Side-chain preferences of a nanobody against Stalk-specific protein B

The starting design is a nanobody that lays its three CDR loops across strands and neighbouring loops of Stalk-specific protein B from Dictyostelium discoideum. All structures here, and all verdicts on whether a swap strengthens, weakens or maintains binding, come from computation rather than experiment.

Target sequence: SFPYQCGPYSCQFGQVCRIDNGVSNCIPINDCHEVSLSTKVVGTWVDGSRGNKRFTQYDITITNNLNTNIKQIYIATDYTLRLRDHSNNSIWNVNLLPNGILTLPSYQPSINAHASFTFGLIIEGTQPANLNVLSVSF

Starting nanobody: EVQLLESGGGEVQPGGSLRLSCAASGFTLSRYLMSWYRQAPGKQREWVSEIFPGGNTNYAESVKGRFTISRDNAKNTLYLQMSSLRAEDTAVYYCAKPGYEPDEVGDTHWGQGTLVTVKP

Modelled complex:
């Protein structure tokens, strides 16, 4: 949610909290080139045992475009994250916090320079979930 | 080509145990939501259990605490460990992979099934 506290600053909607070695700055989301999110459809299907509901499995890849490690990233979600059965079993390899923010799981403390990290999810329908970087620390 | 081959069925007394296996080929099992279903004589096929790519599992209420789904990624094999079996568990058991569109036309891939009979 916004405003998002970013050190001494309050980031507004459309901004990302960029934390460079402890130095915080709110930047427009379109200027945040340090990290990229990409979404790939793994597949979609109709489940007859669930009332012929349609589900889509996605791979979400976080790419570190920096020459240094990403130490922390937070990704905002919204109502479009229609996880199958409203269940946290339907999202994996990522930590979904109670407030709906995604972050790296405890077994993945960072993303190495120029590396990627992929997590997955299954949602109802074929419309991708809205995922927006909220903050990135490096 | 996607293939699923179930095995491990047989006759068992009430309270007994069986482990079902589903050998998968033509795809990497751990990348997909995988399920077990069963069909008792004269009844519709019903969902039993599932395992997500991340390893999370779900069970039908009727089998919770008695059945355990698992997989061995090195063998590309899905398992269903069944214990405390009851007469109502008698069915043909199928493993299932969702048919991912567009390449698989959205139809579920089923194995041929393996029969489990729990004697009265």
């Amino acid at each position: 949610s916004f405003p998002y506290q970013c050190g001494p600053y309050s980031c507004q909607f459309g901004q990302v909290c960029r934390i460079d070695n402890g130095v915080s700055n709110c930047i427009p989301i379109n200027d945040c080139h340090e990290v990229s999110l990409s979404t790939k459809v793994v597949g979609t299907w109709v489940d007859g045992s669930r009332g012929n509901k349609r589900f889509t499995q996605y791979d979400i890849t976080i790419t570190n475009n920096l020459n240094t490690n990403i130490k922390q990233i937070y990704i905002a979600t919204d109502y479009t994250l229609r996880l199958r059965d409203h269940s946290n079993n339907s999202i994996w390899n990522v930590n979904l916090l109670p407030n709906g923010i995604l972050t790296l799981p405890s077994y993945q403390p960072s993303i190495n320079a120029h590396a990627s990290f992929t997590f997955g999810l299954i949602i109802e329908g074929t419309q991708p979930a809205n995922l927006n970087v909220l903050s990135v620390s490096f | 080509e996607v293939q699923l081959l179930e095995s491990g069925g047989g006759e068992v007394q009430p309270g007994g145990s069986l482990r079902l296996s589903c050998a998968a080929s033509g795809f990497t099992l751990s990348r997909y939501l995988m399920s077990w279903y069963r069909q008792a004589p004269g009844k519709q096929r019903e969902w039993v259990s599932e395992i997500f790519p991340g390893g999370n599992t779900n069970y039908a209420e009727s089998v919770k605490g008695r059945f355990t789904i698992s997989r061995d990624n090195a063998k590309n094999t899905l398992y269903l460990q069944m214990s405390s079996l009851r007469a109502e568990d008698t069915a043909v058991y199928y493993c299932a992979k969702p048919g991912y569109e567009p390449d698989e036309v959205g139809d579920t891939h089923w194995g041929q099934g393996t029969l489990v009979t729990v004697k009265p």

Residues are numbered sequentially along each chain, not by an antibody scheme. In CDR3, P98 and Y100 rest on the target strand running from V42 to W45, while E101 bonds to its backbone at T44 and pairs with target R54. In CDR2, F52 meets target N89, S90 and I122, P53 leans on target W92, N56 and N58 hydrogen-bond to target N89, and E50 pairs with target R50 and R84. R31 of CDR1 engages target Q57 and D59. Each mutant is compared with the parent, the best design so far.

P98I, in CDR3, ranks better and becomes the parent. Isoleucine lies against target W45 as proline did, and its branched hydrocarbon may cover the indole more fully. The gain comes despite lost polar links to target S49 and R50.

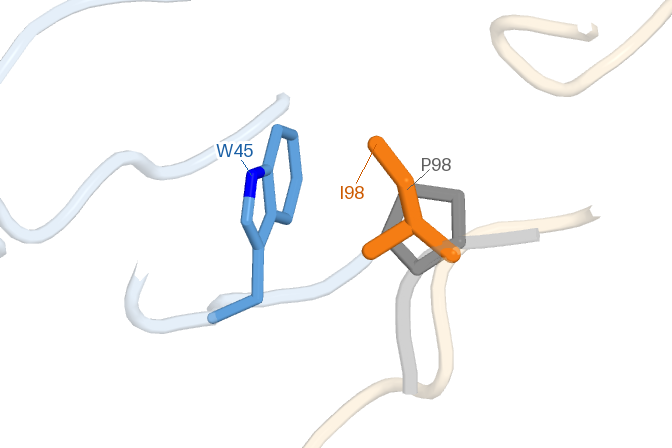
P98I beside target W45, with the old side chain gray, the new one orange and target residues blue. Only one of the repeated predictions is pictured each time, with dashes for its possible hydrogen bonds; the text counts only contacts that most of the models share.

The CDR2 swap N56T is expected to hurt and is dropped. Asparagine bonded to the backbone of target N89; the shorter threonine still bonds to that residue but misses its backbone. CDR3 also loses hydrogen bonds to target T44 and Q57.

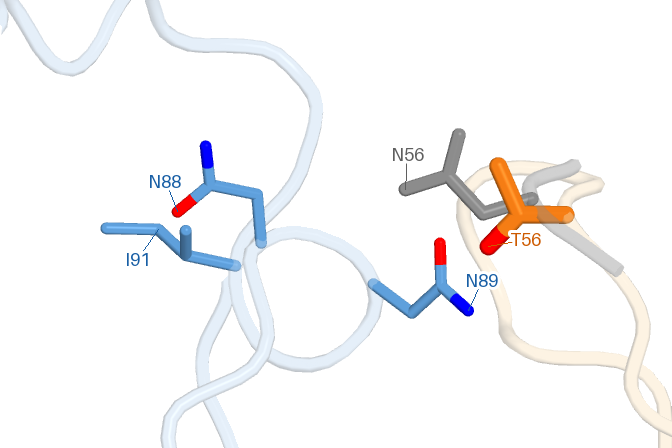
N56T with target N88, N89 and I91.

For Y100I the predicted effect is positive, and the swap is carried forward. The tyrosine's contacts with target V42, G43, W45 and Q57 give way to a main-chain hydrogen bond with target T44, previously made by binder E101. Binder Y32 and L33 settle onto V42 and W45, perhaps compensating for the missing ring.

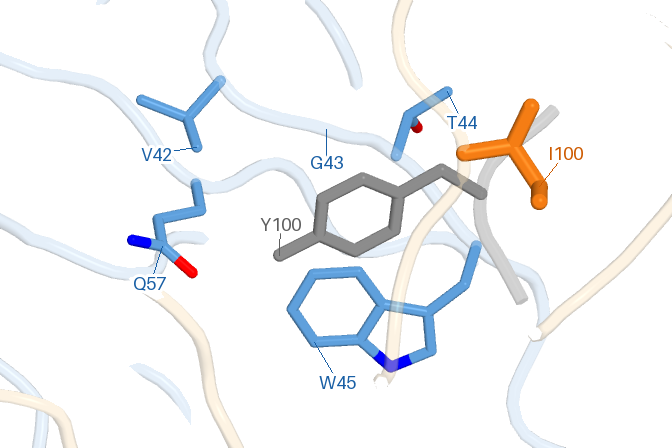
Y100I with target V42 to W45 and Q57.

I98Y probably ranks worse, so isoleucine stays. Both side chains contact target W45, and the larger ring finds no new partner, while binder R31 loses its salt bridge to target D59.

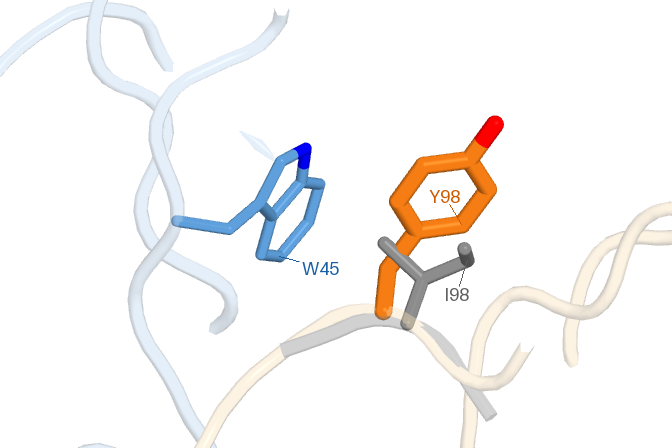
I98Y beside target W45.

F52Y+I100Y is predicted to stabilize the complex slightly and becomes the parent. Y52 keeps the phenylalanine's packing against target N89, S90 and I122 and adds hydrogen bonds to target R84 and S90. The restored Y100 trades the main-chain bond for its original contacts. This mutant differs from the earlier, lower-ranked P98I design only by F52Y, which suggests that the new hydroxyl suits its partly polar surroundings.

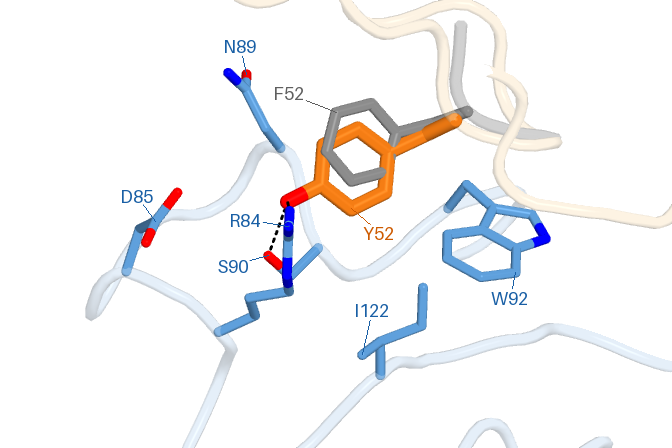
F52Y among target R84, D85, N89, S90, W92 and I122.

V105D, further along CDR3, ranks worse and is discarded. Neither residue touches the target consistently. Binder N56 loses its bond to the target N89 backbone, but the contacts offer no clear explanation.

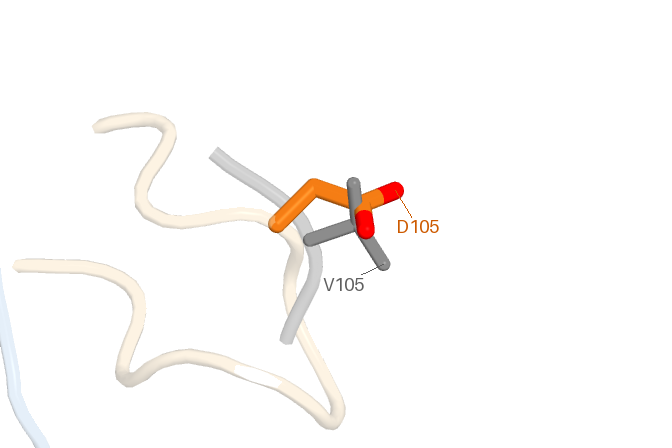
V105D, with no target residue near enough to draw.

G54K, in CDR2, has a negative predicted effect. Glycine only grazed target W92, whereas lysine lies against it and bonds to the backbone of target N88. However, binder N56 and N58 lose their hydrogen bonds to target N89, which may matter more than the additions.

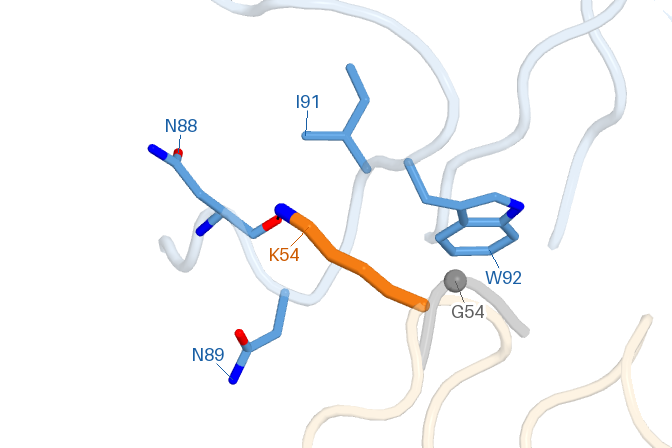
G54K with target N88, N89, I91 and W92.

At the same position, G54Y ranks far worse. The ring contacts target N89 and W92, and the tyrosine takes over the bond to the N89 backbone from binder N56. Binder N58 loses its bond too, suggesting that added bulk disturbs the loop's fit.

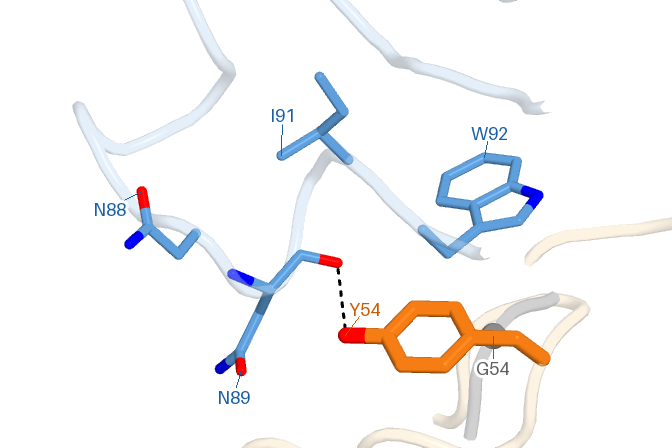
G54Y with target N88, N89, I91 and W92.

E50Y is predicted to destabilize the complex greatly. Tyrosine hydrogen-bonds to target D47, S49 and R84, but forfeits the glutamate's salt bridges to target R50 and R84, and neighbouring CDR2 bonds to target N89 and S90 disappear. A compact acid appears to suit these arginines, even with target D85 nearby.

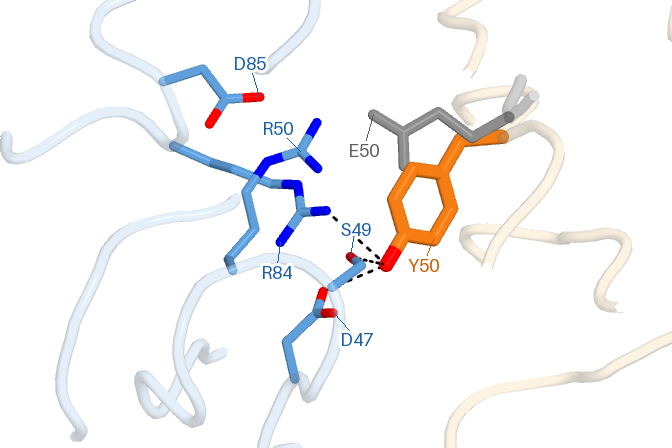
E50Y among target D47, S49, R50, R84 and D85.

Y100F ranks about level with the parent, which is retained. The tyrosine's packing and its bond to target Q57 are replaced by a main-chain bond to target T44, with binder Y32 and L33 covering target V42 and W45. This echoes Y100I and implies that the hydroxyl is dispensable.

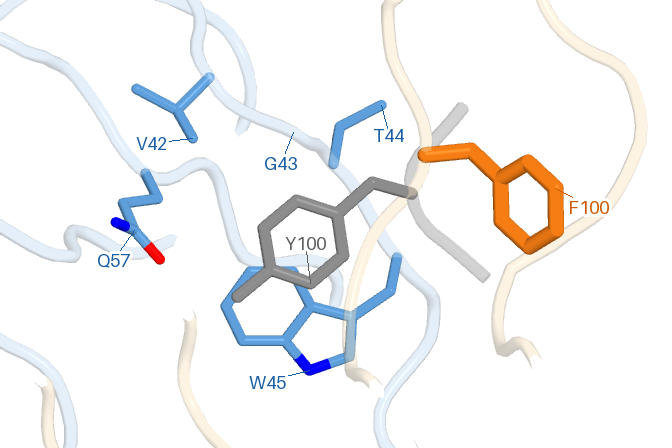
Y100F with target V42 to W45 and Q57.

G54R+Y100F is expected to hurt badly. The nanobody shifts on the target: the new arginine bonds to the backbone of target I91, F100 merely brushes target V46, and bonds to target Q57, N89 and S90 are lost. Since Y100F alone is neutral, replacing the glycine is the likely cause.

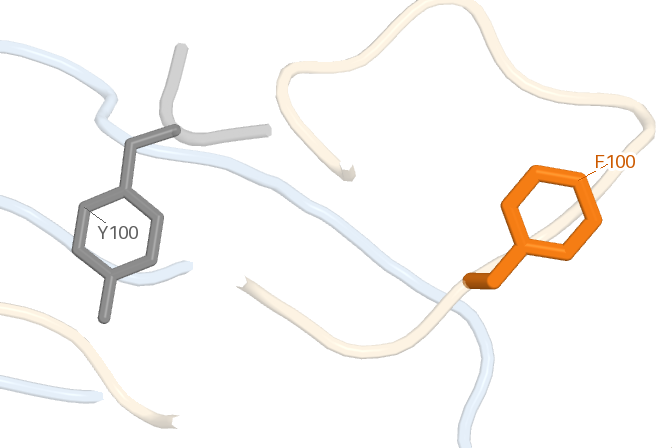
Y100F in the double mutant, with the old binder laid onto the new pose and no target residue close enough to draw.

The CDR1 swap L29I leaves the ranking essentially unchanged and is not adopted. Neither isomer makes lasting contact with the target, and the interface is undisturbed.

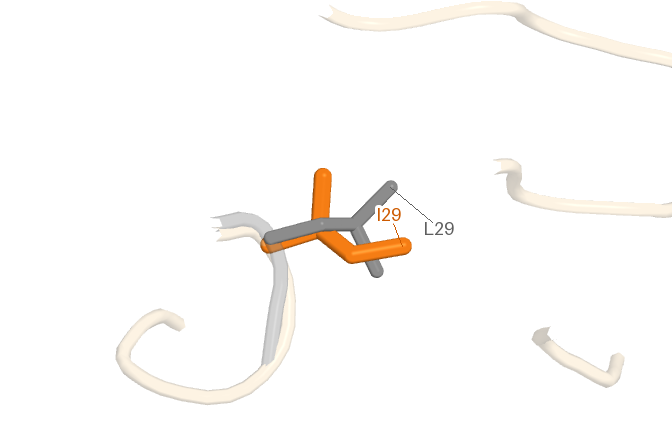
L29I, with no target residue within drawing distance.

With E101Y, the predicted effect is slightly negative. Glutamate supplied a main-chain bond to target T44 and a salt bridge to target R54, while tyrosine finds no stable partner. The small penalty fits Y100I, which improved despite losing those same bonds.

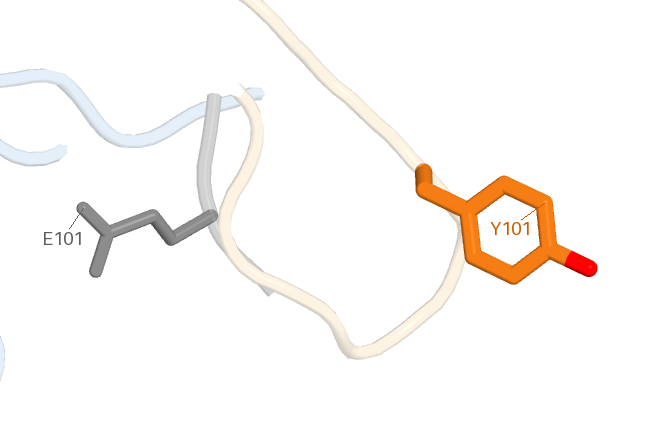
E101Y, with the old binder overlaid on the new pose and no target residue near enough to show.

G54L ranks far below the parent. Leucine makes the hydrophobic contact with target W92 that glycine hardly offered, yet binder N56 and N58 again lose their original bonds to target N89. The difficulty seems to be bulk or backbone shape rather than side-chain polarity.

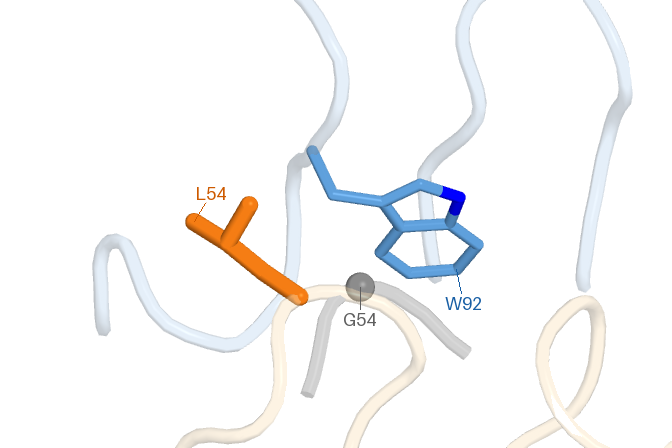
G54L beside target W92.

N56Y is predicted to destabilize the complex. The ring still rests on target N89, but the hydrogen bonds from binder positions 56 and 58 are gone. As with threonine, asparagine's particular reach and polarity seem hard to replace.

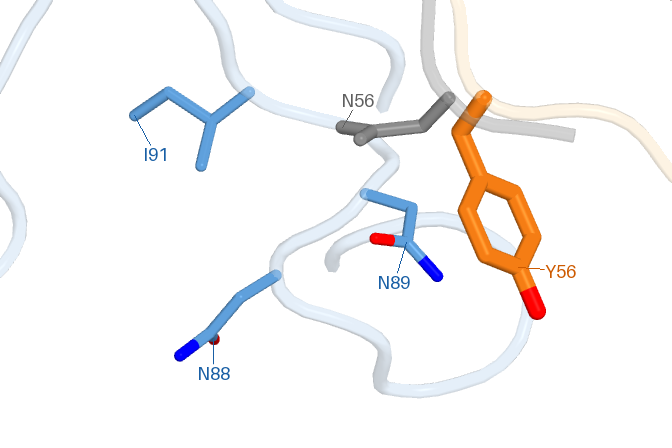
N56Y with target N88, N89 and I91.

For G54W the predicted effect is strongly negative. Where glycine sat lightly beside target W92, tryptophan yields no reliable binding arrangement, so its contacts cannot be interpreted. Crowding would be consistent with the other swaps here.

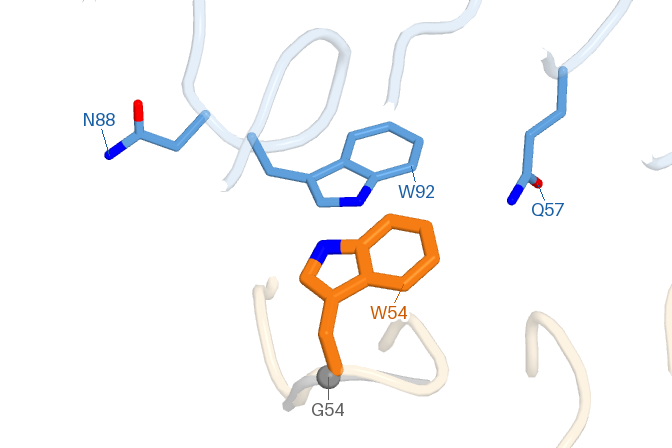
G54W with target Q57, N88 and W92, the old binder laid onto the new pose.

The best design overall is therefore F52Y+P98I, with position 100 back at tyrosine. It ranks far better than the start, and its interface is predicted with confidence.

Final nanobody: EVQLLESGGGEVQPGGSLRLSCAASGFTLSRYLMSWYRQAPGKQREWVSEIYPGGNTNYAESVKGRFTISRDNAKNTLYLQMSSLRAEDTAVYYCAKIGYEPDEVGDTHWGQGTLVTVKP

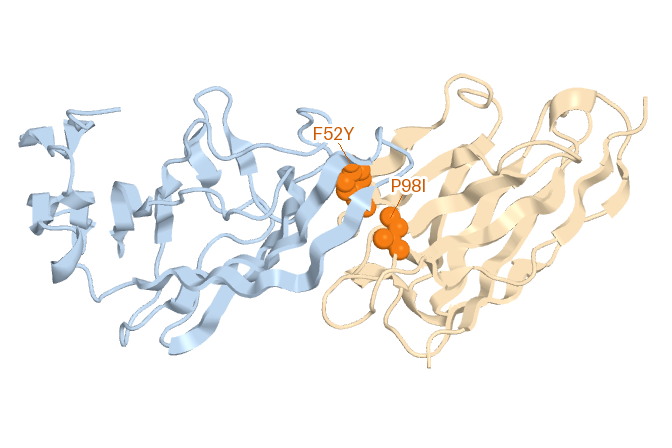
The final complex, with the target pale blue, the binder pale orange and side chains that differ from the start as orange spheres.

The predictions favor a binder that combines hydrophobic cover of the target's V42 to W45 strand with a precise polar fit around target N89. In CDR3, isoleucine is preferred at 98, against target W45. Position 100 accepts tyrosine, phenylalanine or isoleucine, and glutamate has a modest edge over tyrosine at 101. CDR2 is more demanding: it favors an acid at 50 for target R50 and R84, tyrosine at 52 for both packing and hydrogen bonding, glycine at 54, and asparagine at 56, working alongside N58 at target N89. The changes to avoid are a large side chain at 54, an aromatic in place of the acid at 50, threonine or tyrosine at 56, and aspartate at 105.